Client: An arginine stands out from a helix at this site, with lysines nearby. The target is a DUF3853 family protein from Bacteroidales, possibly just one domain: MNIDELKQKPVAMMTGEELSFLIDSRMATWATEIASLSQRRIYYGIEGIAQIFGCSVPTANRIKKSGVIDDAITQIDRQIVIDGNLALELAKKAGTIKVKGDNKAHEV

My starting binder is an antibody Fv: VH: EVKLVESGGGLVKPGGSLKLSCAASGFTFSSFIMSWVRQSPEKRLEWVAEVNVNGSKTYYPDTVTGRFTISRDNAKNILYLEMSSLRSEDTAMYYCTRVEIDLDGFLGSEYWGQGTLVTVSA VL: DILLTQSPASLSASVGETVTITCRASENIENFLAWYQQKQGKSPQLLVYNANNLEEGVPSRFSGSGSDTQFSLKINTLQPEDFGTYYCQHDFSDPYTFGGGTKLEIK

Folding the sequences together gives this model.
Amino acid sequence: MNIDELKQKPVAMMTGEELSFLIDSRMATWATEIASLSQRRIYYGIEGIAQIFGCSVPTANRIKKSGVIDDAITQIDRQIVIDGNLALELAKKAGTIKVKGDNKAHEV
Amino acid sequence: EVKLVESGGGLVKPGGSLKLSCAASGFTFSSFIMSWVRQSPEKRLEWVAEVNVNGSKTYYPDTVTGRFTISRDNAKNILYLEMSSLRSEDTAMYYCTRVEIDLDGFLGSEYWGQGTLVTVSA
Amino acid sequence: DILLTQSPASLSASVGETVTITCRASENIENFLAWYQQKQGKSPQLLVYNANNLEEGVPSRFSGSGSDTQFSLKINTLQPEDFGTYYCQHDFSDPYTFGGGTKLEIK
């Protein structure tokens, strides 16, 4: 079954199997989104920042220096611990960090 | 329209002090890293200061560390550069720039002010 | 500190010619390089970011290329408005140094 085809189909023309599949597919998507939002993602060090943002270590250092994600960082001894979900939220609000999808022309 | 306007340049003797200002408009100032870049009479460009979004952390090259202080007033949308113990090699046009961080590399500085001239001469 | 060495330091060319300016980094800086144009009496203006991406509004006759330690800015079919000085810059690590500049004069 193709979820995109079912989204275009009137409900009155769906079989019970098609409707059940559509509901299950949408609920699985929502469960994944809810689990991601409610699950703390803890990262460590500059490499952790690079993982959160999908960027290089030099870029991760720039992000840390910016102060934008400071509320997501906790210093423990020689290591920083980063709340990944909060770091992404803070970066979305800031103008100085270009999050993927908000970049200038990446290609064409 | 993003606009950056520097002021406060002038003539000063060696060992003197000067405070530069950059008035910012057309964007949410408190959401951006800000920077100062200077251009010598020989046309060489040098980054000289950066301040984080809330003003709590500042960064400098060795050439000005201990003598220059960058700061910001987010309520007034003004960036500052306090310069002390000025030397003849500090003679330059001083530009205010807005800094953006790209996840895929270096975006450069798209927005520059017109500059303010500082001349350090006996 | 990462040094950026631009060459040539100055260049004279006719309208309609194609020129290439180079920037060499003393260490690998990946694609963390930008190019600027500065016209007489003006502040620098961004041309290229991420080594090879044109800033919006920049004519397509400009192109950036290279990575790691060797970078080039190419200007096809020079126009009278292209004269000025060209600079490269990196932000791979602080200090965020500039190249020494390339002065382009149009005959």

Consultant: That is Arg62, which meets H:Glu50, L:Asp91 and L:Tyr96. H: and L: mark the heavy and light chains, numbered sequentially rather than by an antibody scheme; unprefixed residues are the target's. Every structure and binding effect here is an educated guess from computer modelling, not a measurement. Each variant is compared with the parent, the best design so far.

Client: Take H:N52D, H:E100Y, H:I101M and L:D94E. H:Asn52 touches Ser66, H:Glu100 pairs with Lys98, and L:Asp94 with Lys65. H:Ile101 rests against Arg62, Ile63 and Ile97, making backbone hydrogen bonds with Thr96 and Lys98. Is the variant likely to be stickier?

Consultant: No, likely less sticky. L:Glu94 keeps its salt bridge, but H:Tyr100 loses the one to Lys98, H:Met101 loses the backbone bonds, and H:Asp52 sits near the like-charged Asp70. Any of these could contribute.

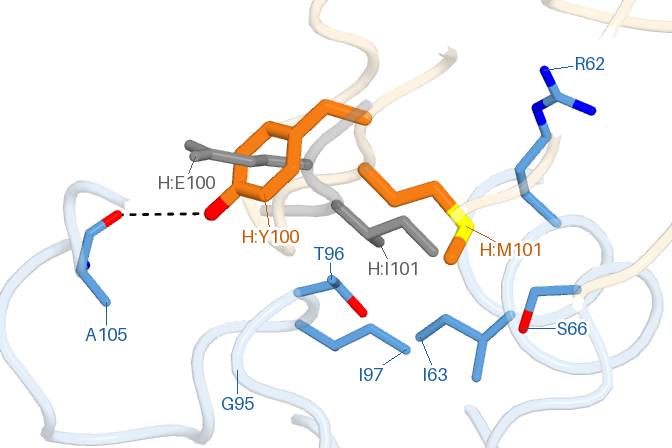
H:I101M and H:E100Y near Arg62, Ile63, Thr96 and Ile97, with old side chains gray, new ones orange and target residues blue. In every panel, a dashed line is a polar contact in that particular model; the text follows the consensus of the predictions, so the two can differ.

Client: What is your verdict on H:E110K with L:D91W? H:Glu110 has no steady contact, while L:Asp91 forms a salt bridge with Arg62.

Consultant: A major hindrance to predicted binding, with no reliable pose. Removing a negative partner of Arg62 while adding positive charge plausibly suits this basic site poorly.

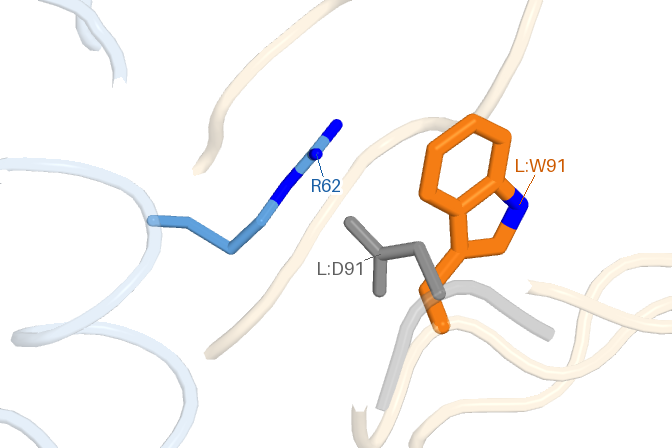
L:D91W beside Arg62.

Client: Consider H:I101Y, H:D104Q, H:L107E and L:F32V. H:Ile101 lies against Arg62, Ile63 and Ile97, H:Asp104 grazes His106, H:Leu107 leans on Lys98, and L:Phe32 covers Pro58. How does this variant bind?

Consultant: Far more weakly than the parent, by prediction, and its placement is uncertain. Three hydrophobic contacts change in size or polarity together, so I cannot single one out.

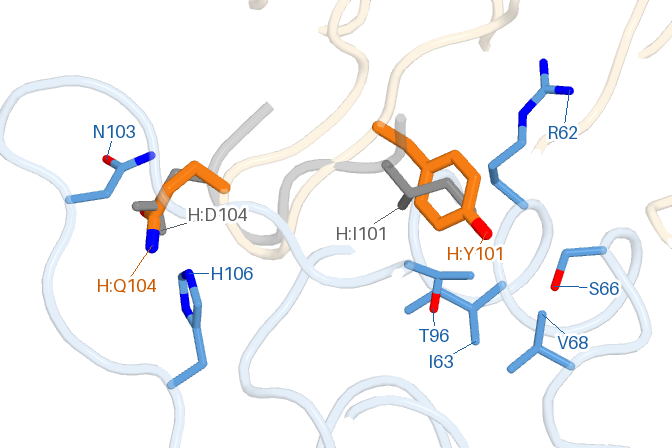
H:I101Y and H:D104Q with Arg62, Ile63, Thr96 and His106.

Client: H:E100Y with L:D91W replaces the acids paired with Lys98 and Arg62. Is that a gain in affinity?

Consultant: No, predicted affinity falls. H:Tyr100 lies against Gly95, Thr96 and Lys98, and L:Trp91 against Arg62, but aromatic packing apparently fails to repay two lost salt bridges. Neighbouring hydrogen bonds to Thr96 disappear too.

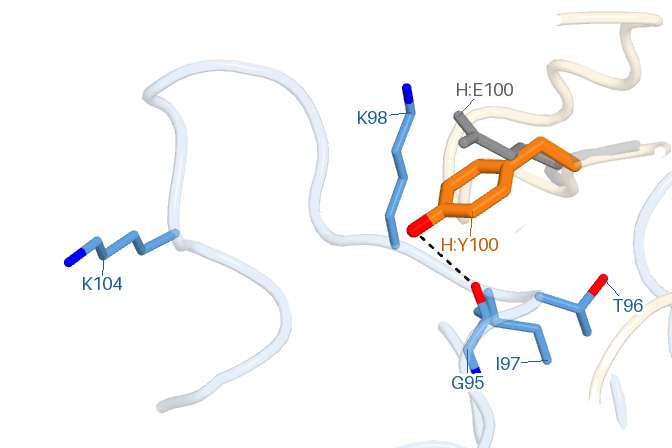
H:E100Y with Gly95, Thr96 and Lys98.

Client: Do H:E50D, H:L103F, L:Y49G and L:N53W favour binding? H:Glu50 pairs with Arg62, and H:Leu103 touches Phe53, Lys98 and Val99. Neither light-chain residue has a steady contact.

Consultant: They strongly disfavour it in the model, which settles on no pose. Aspartate may be too short to reach Arg62, or phenylalanine too bulky, though the light-chain swaps could also matter.

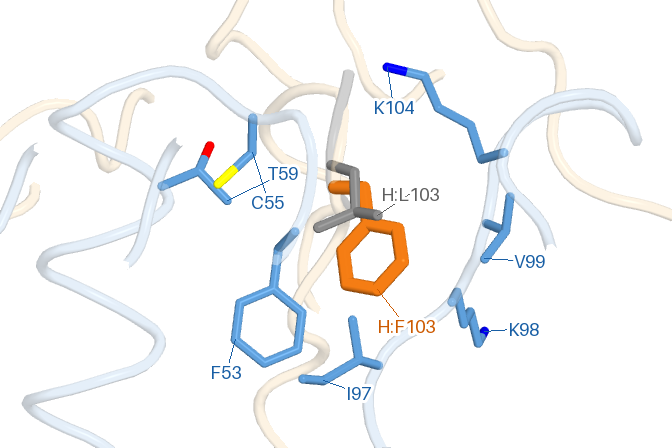
H:L103F with Phe53, Lys98 and Val99.

Client: H:I101V trims the residue against Arg62, Ile63 and Ile97, and L:E55R changes one without a lasting contact. Is this likely to be stickier?

Consultant: No, likely much less sticky, with no dependable pose. Valine may fit less snugly, and turning an acid into arginine could repel this lysine-rich target. The effects are inseparable here.

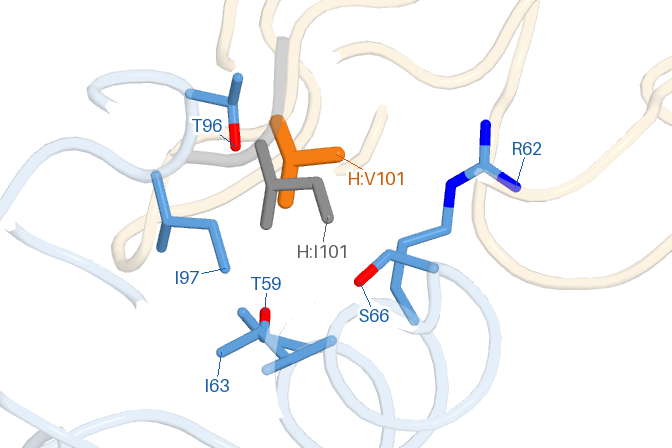
H:I101V with Arg62, Ile63 and Ile97.

Client: Are H:L103Q and H:D104Q a help or a hindrance? The leucine contacts Phe53, Lys98 and Val99; the aspartate only brushes His106.

Consultant: A large hindrance, the prediction says, and the complex is poorly defined. A polar amide is probably a poor substitute for leucine beside Phe53, although losing the neighbouring charge may contribute.

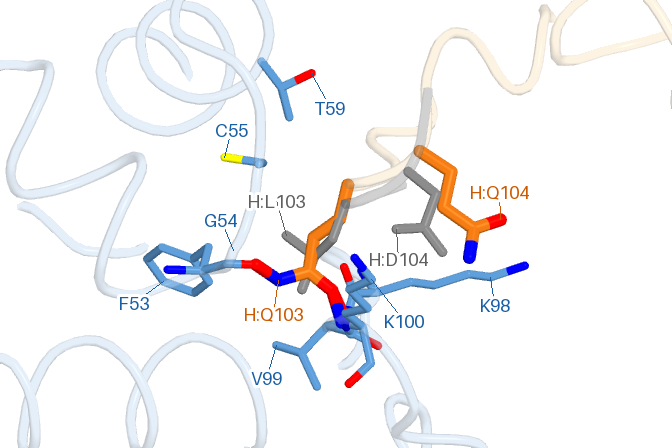
H:L103Q and H:D104Q near Phe53, Lys98 and Val99.

Client: Describe binding with H:Y59R and H:D102A. H:Tyr59 rests on Lys65 and hydrogen-bonds to its backbone, while H:Asp102 skims Thr59 and Lys98.

Consultant: It is modelled as weaker than the parent's. H:Ala102 still skims the same residues, but H:Arg59 brings positive charge close to Arg62 and Lys65, which suggests repulsion. The H:Glu100 bridge to Lys98 also goes.

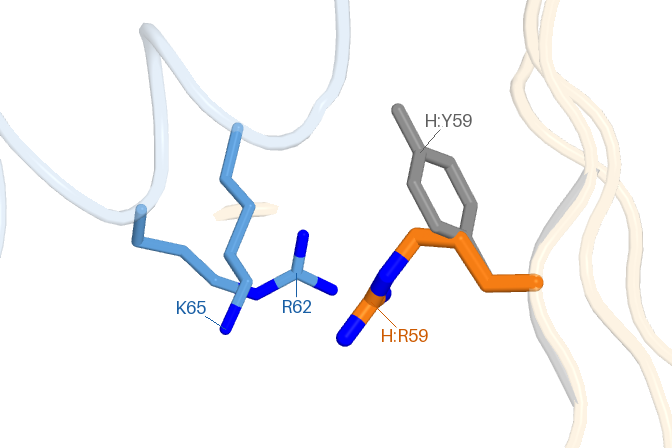
H:Y59R near Arg62 and Lys65, with the old binder laid onto the new pose.

Client: Do H:I33V, L:E55W, L:E56S and L:F92M raise affinity? H:Ile33 touches Ser66 and Thr96, with a backbone hydrogen bond to the latter. L:Phe92 sits on Pro58, and neither glutamate has a steady contact.

Consultant: Yes, predicted affinity improves, and this becomes the parent. H:Val33 keeps only Ser66, L:Met92 stays on Pro58, L:Ser56 remains free, and L:Trp55 reaches Lys104. L:Tyr96 gains a hydrogen bond to Lys65 as H:Tyr59 loses its own, and H:Leu103 adds Ile97. The tryptophan's broad ring may supply useful surface, but the credit belongs to the set.

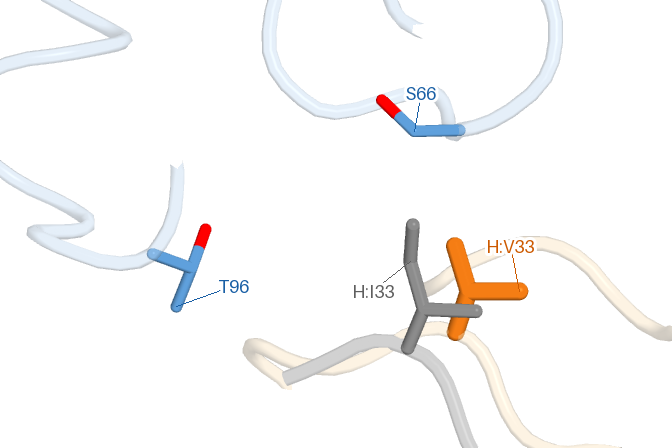
H:I33V with Ser66 and Thr96.

Client: H:Ser56 makes no steady contact, and H:Tyr59 still leans on Lys65. Do H:S56F and H:Y59L favour binding?

Consultant: They are predicted to disfavour it. H:Phe56 finds no partner, H:Leu59 hardly reaches Lys65, and L:Tyr96 loses its bond to that lysine. A flat ring probably supports the lysine's long chain better.

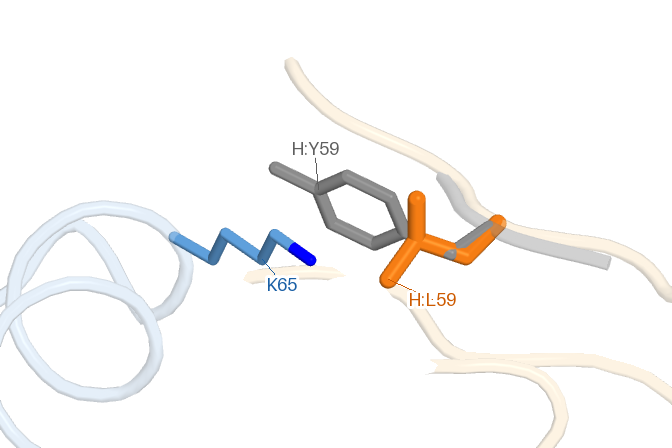
H:Y59L beside Lys65.

Client: H:Val99 just brushes Arg62, and L:Asp91 pairs with it. Are H:V99F and L:D91E likely to make the binder stickier?

Consultant: No, likely less sticky. H:Phe99 still only brushes Arg62, and L:Glu91 loses the salt bridge despite keeping the charge. The acid's length seems to matter here.

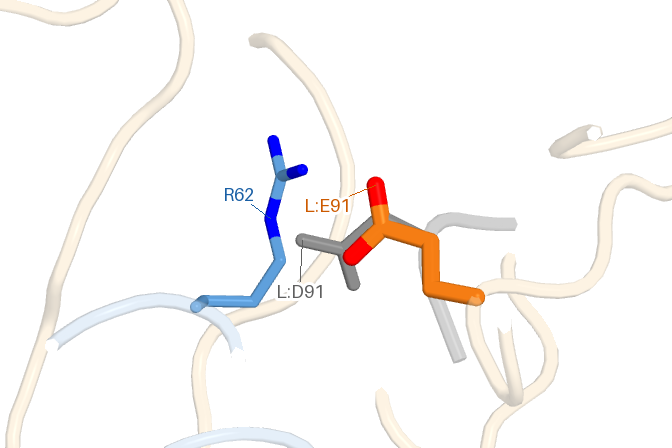
L:D91E beside Arg62.

Client: Your verdict on H:V99Y with H:L103Y? H:Val99 grazes Arg62. H:Leu103 now nestles against Phe53, Cys55, Ile97 and Val99, with a backbone bond to Lys98.

Consultant: A predicted hindrance. The pose shifts, H:Tyr99 meets Arg62, and H:Tyr103 keeps the backbone bond but leaves Phe53, Cys55 and Ile97 to lie along Lys98, Val99, Lys100 and Lys104. New salt bridges from H:Asp102 and H:Asp104 to Lys104 apparently cannot make up for the vacated hydrophobic patch.

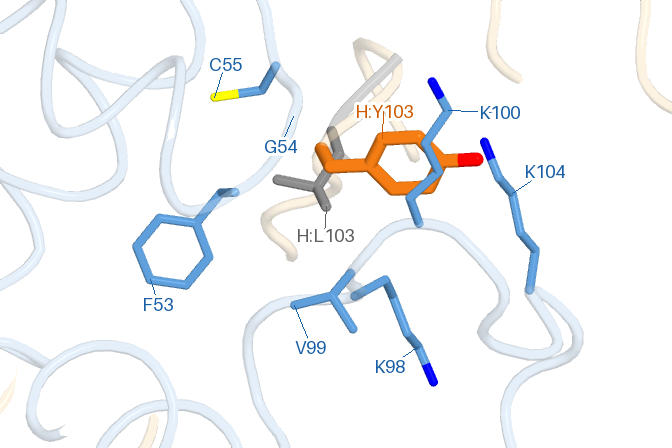
H:L103Y with Phe53, Cys55, Lys98 and Lys104.

Client: How does binding compare after H:E50Q and L:E30K? H:Glu50 is bridged to Arg62, and L:Glu30 lightly touches Ser56.

Consultant: It is expected to be weaker than the parent's. Neither new residue holds a contact, and L:Tyr96 lets go of Arg62, although H:Gly105 and L:Asp91 gain backbone hydrogen bonds to it. Glutamine is about glutamate's size, so the missing charge is a plausible cause.

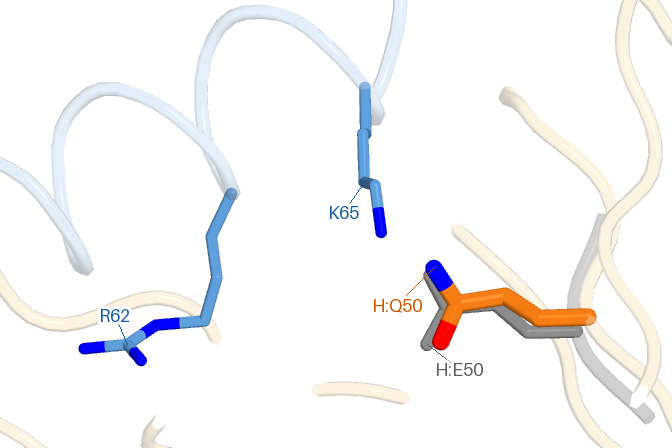
H:E50Q near Arg62 and Lys65.

Client: Do H:V33L, H:E110K, L:W55E and L:Y96P gain affinity? H:Val33 touches Ser66, H:Glu110 is free, L:Trp55 rests on Lys104, and L:Tyr96 hydrogen-bonds to Arg62 and Lys65.

Consultant: No, computed affinity drops sharply. H:Leu33 adds Lys65, which also pairs with H:Glu50, but the other three new residues hold no contact. Losing both aromatics probably hurts, and proline has no hydroxyl to offer the basic pair.

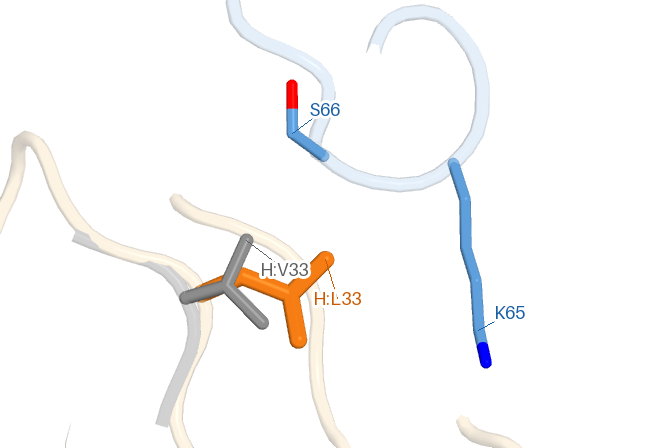
H:V33L with Lys65 and Ser66.

Client: Do H:S31A, H:V53F, H:Y59S and L:D94G favour binding? H:Ser31 skims Val68, Ala94 and Thr96. H:Val53 fits against Ser66, Gly67 and Val68, with a backbone bond to Ser66. H:Tyr59 and L:Asp94 both hold Lys65.

Consultant: They heavily disfavour it in the prediction, leaving no trustworthy pose. Lys65 is deprived of two partners, and phenylalanine may crowd the end of the helix; either could be responsible.

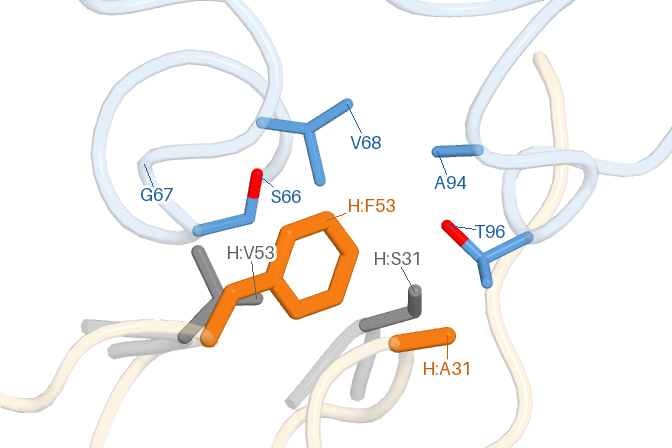
H:V53F and H:S31A near Ser66, Gly67, Val68 and Thr96, with the variant laid onto the parent's pose.

Client: H:Y59N and L:Y96S replace the tyrosine resting on Lys65 and the one bonded to Arg62 and Lys65. Is that likely to be stickier?

Consultant: No, likely less sticky. Neither replacement keeps a steady contact. Both can form hydrogen bonds, but they presumably lack tyrosine's reach and packing surface.

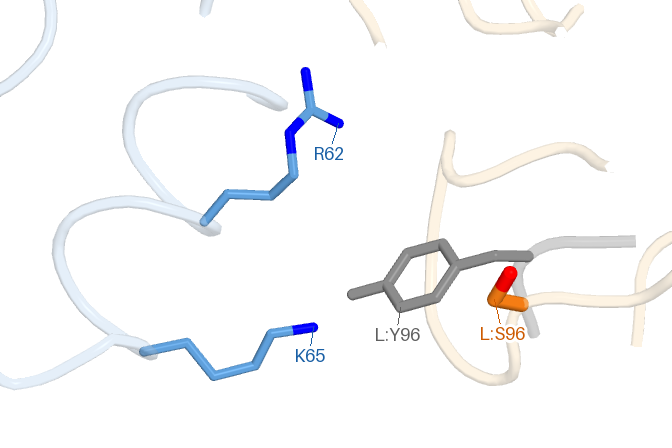
L:Y96S near Arg62 and Lys65.

Client: Are H:D102L and L:M92F a help or a hindrance? H:Asp102 now touches Lys100 and hydrogen-bonds to its backbone, and L:Met92 sits on Pro58.

Consultant: A predicted help, making this the parent. H:Leu102 lies along Lys98 and Lys100, and the restored L:Phe92 covers Pro58. H:Asp104 gains packing against Cys55 and hydrogen bonds to Ser56, while H:Leu103 releases Val99. Leucine may suit the lysines' hydrocarbon stems, though neither swap is seen alone against this parent.

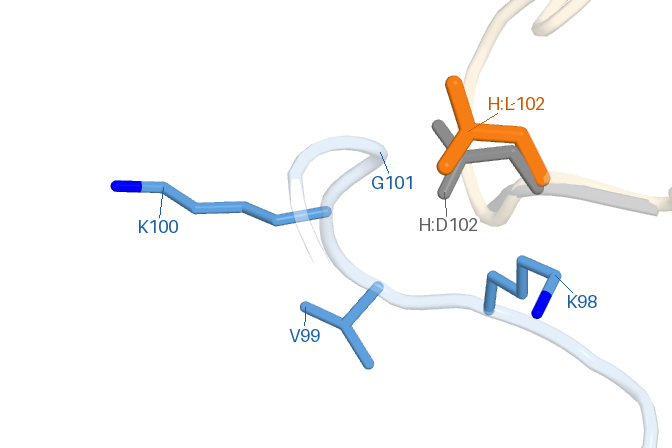
H:D102L with Lys98, Val99, Lys100 and Gly101.

Client: Describe binding after H:V33L and H:E100Y. H:Val33 contacts Ser66, and H:Glu100 pairs with Lys98.

Consultant: It is predicted to be weaker than the parent's. H:Leu33 keeps Ser66 and adds a backbone bond to Thr96. H:Tyr100 trades the salt bridge for packing on Gly95, Thr96 and Lys98, while H:Leu103 and H:Asp104 leave Cys55. All three variants with H:E100Y lose that bridge and fare worse, suggesting the charge matters, though the swap never comes alone.

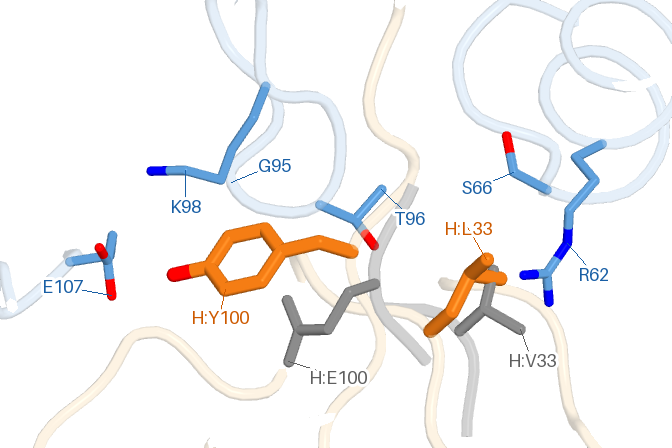
H:E100Y and H:V33L with Ser66, Gly95, Thr96 and Lys98.

Client: Which design is best overall?

Consultant: The one carrying H:I33V, H:D102L, L:E55W and L:E56S. Its predicted binding is far better than the start's, with a confidently modelled interface: VH: EVKLVESGGGLVKPGGSLKLSCAASGFTFSSFVMSWVRQSPEKRLEWVAEVNVNGSKTYYPDTVTGRFTISRDNAKNILYLEMSSLRSEDTAMYYCTRVEILLDGFLGSEYWGQGTLVTVSA VL: DILLTQSPASLSASVGETVTITCRASENIENFLAWYQQKQGKSPQLLVYNANNLWSGVPSRFSGSGSDTQFSLKINTLQPEDFGTYYCQHDFSDPYTFGGGTKLEIK

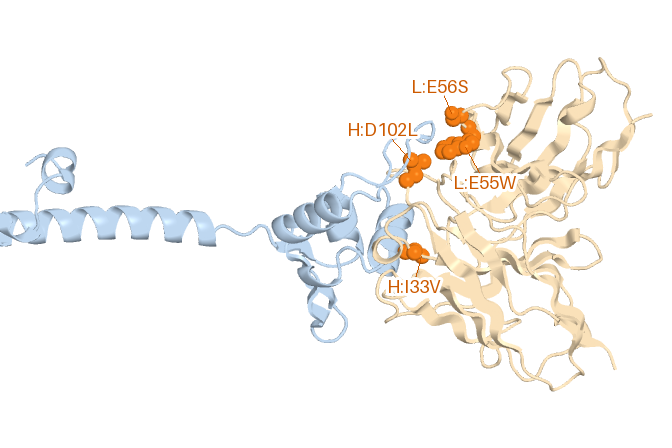
The whole final complex, with the target pale blue, the binder pale orange and side chains that differ from the start as orange spheres.

Client: So what does this target want from a binder?

Consultant: The predictions favour well-placed acids for its basic residues: H:Glu50 and the short L:Asp91 for Arg62, L:Asp94 for Lys65, and H:Glu100 for Lys98. They favour tyrosines too, with L:Tyr96 bonding to Arg62 and Lys65 and H:Tyr59 supporting Lys65.

In the third heavy-chain loop, they favour aliphatic side chains. H:Ile101 and H:Leu103 meet Ile97 and make backbone bonds with Lys98, H:Leu103 also covers Phe53 and Cys55, and H:Leu102 lines Lys98 and Lys100. Beside them, H:Asp104 hydrogen-bonds to Ser56 and Thr59. Around the edges, compact H:Val33 and H:Val53 meet Ser66, L:Phe32 and L:Phe92 cover Pro58, and L:Trp55 ends up on Gly101.

The predictions argue against adding positive charge, replacing the salt-bridging acids, shrinking the two tyrosines, or changing H:Ile101 and H:Leu103. Since the swaps always come in groups, each preference remains an inference.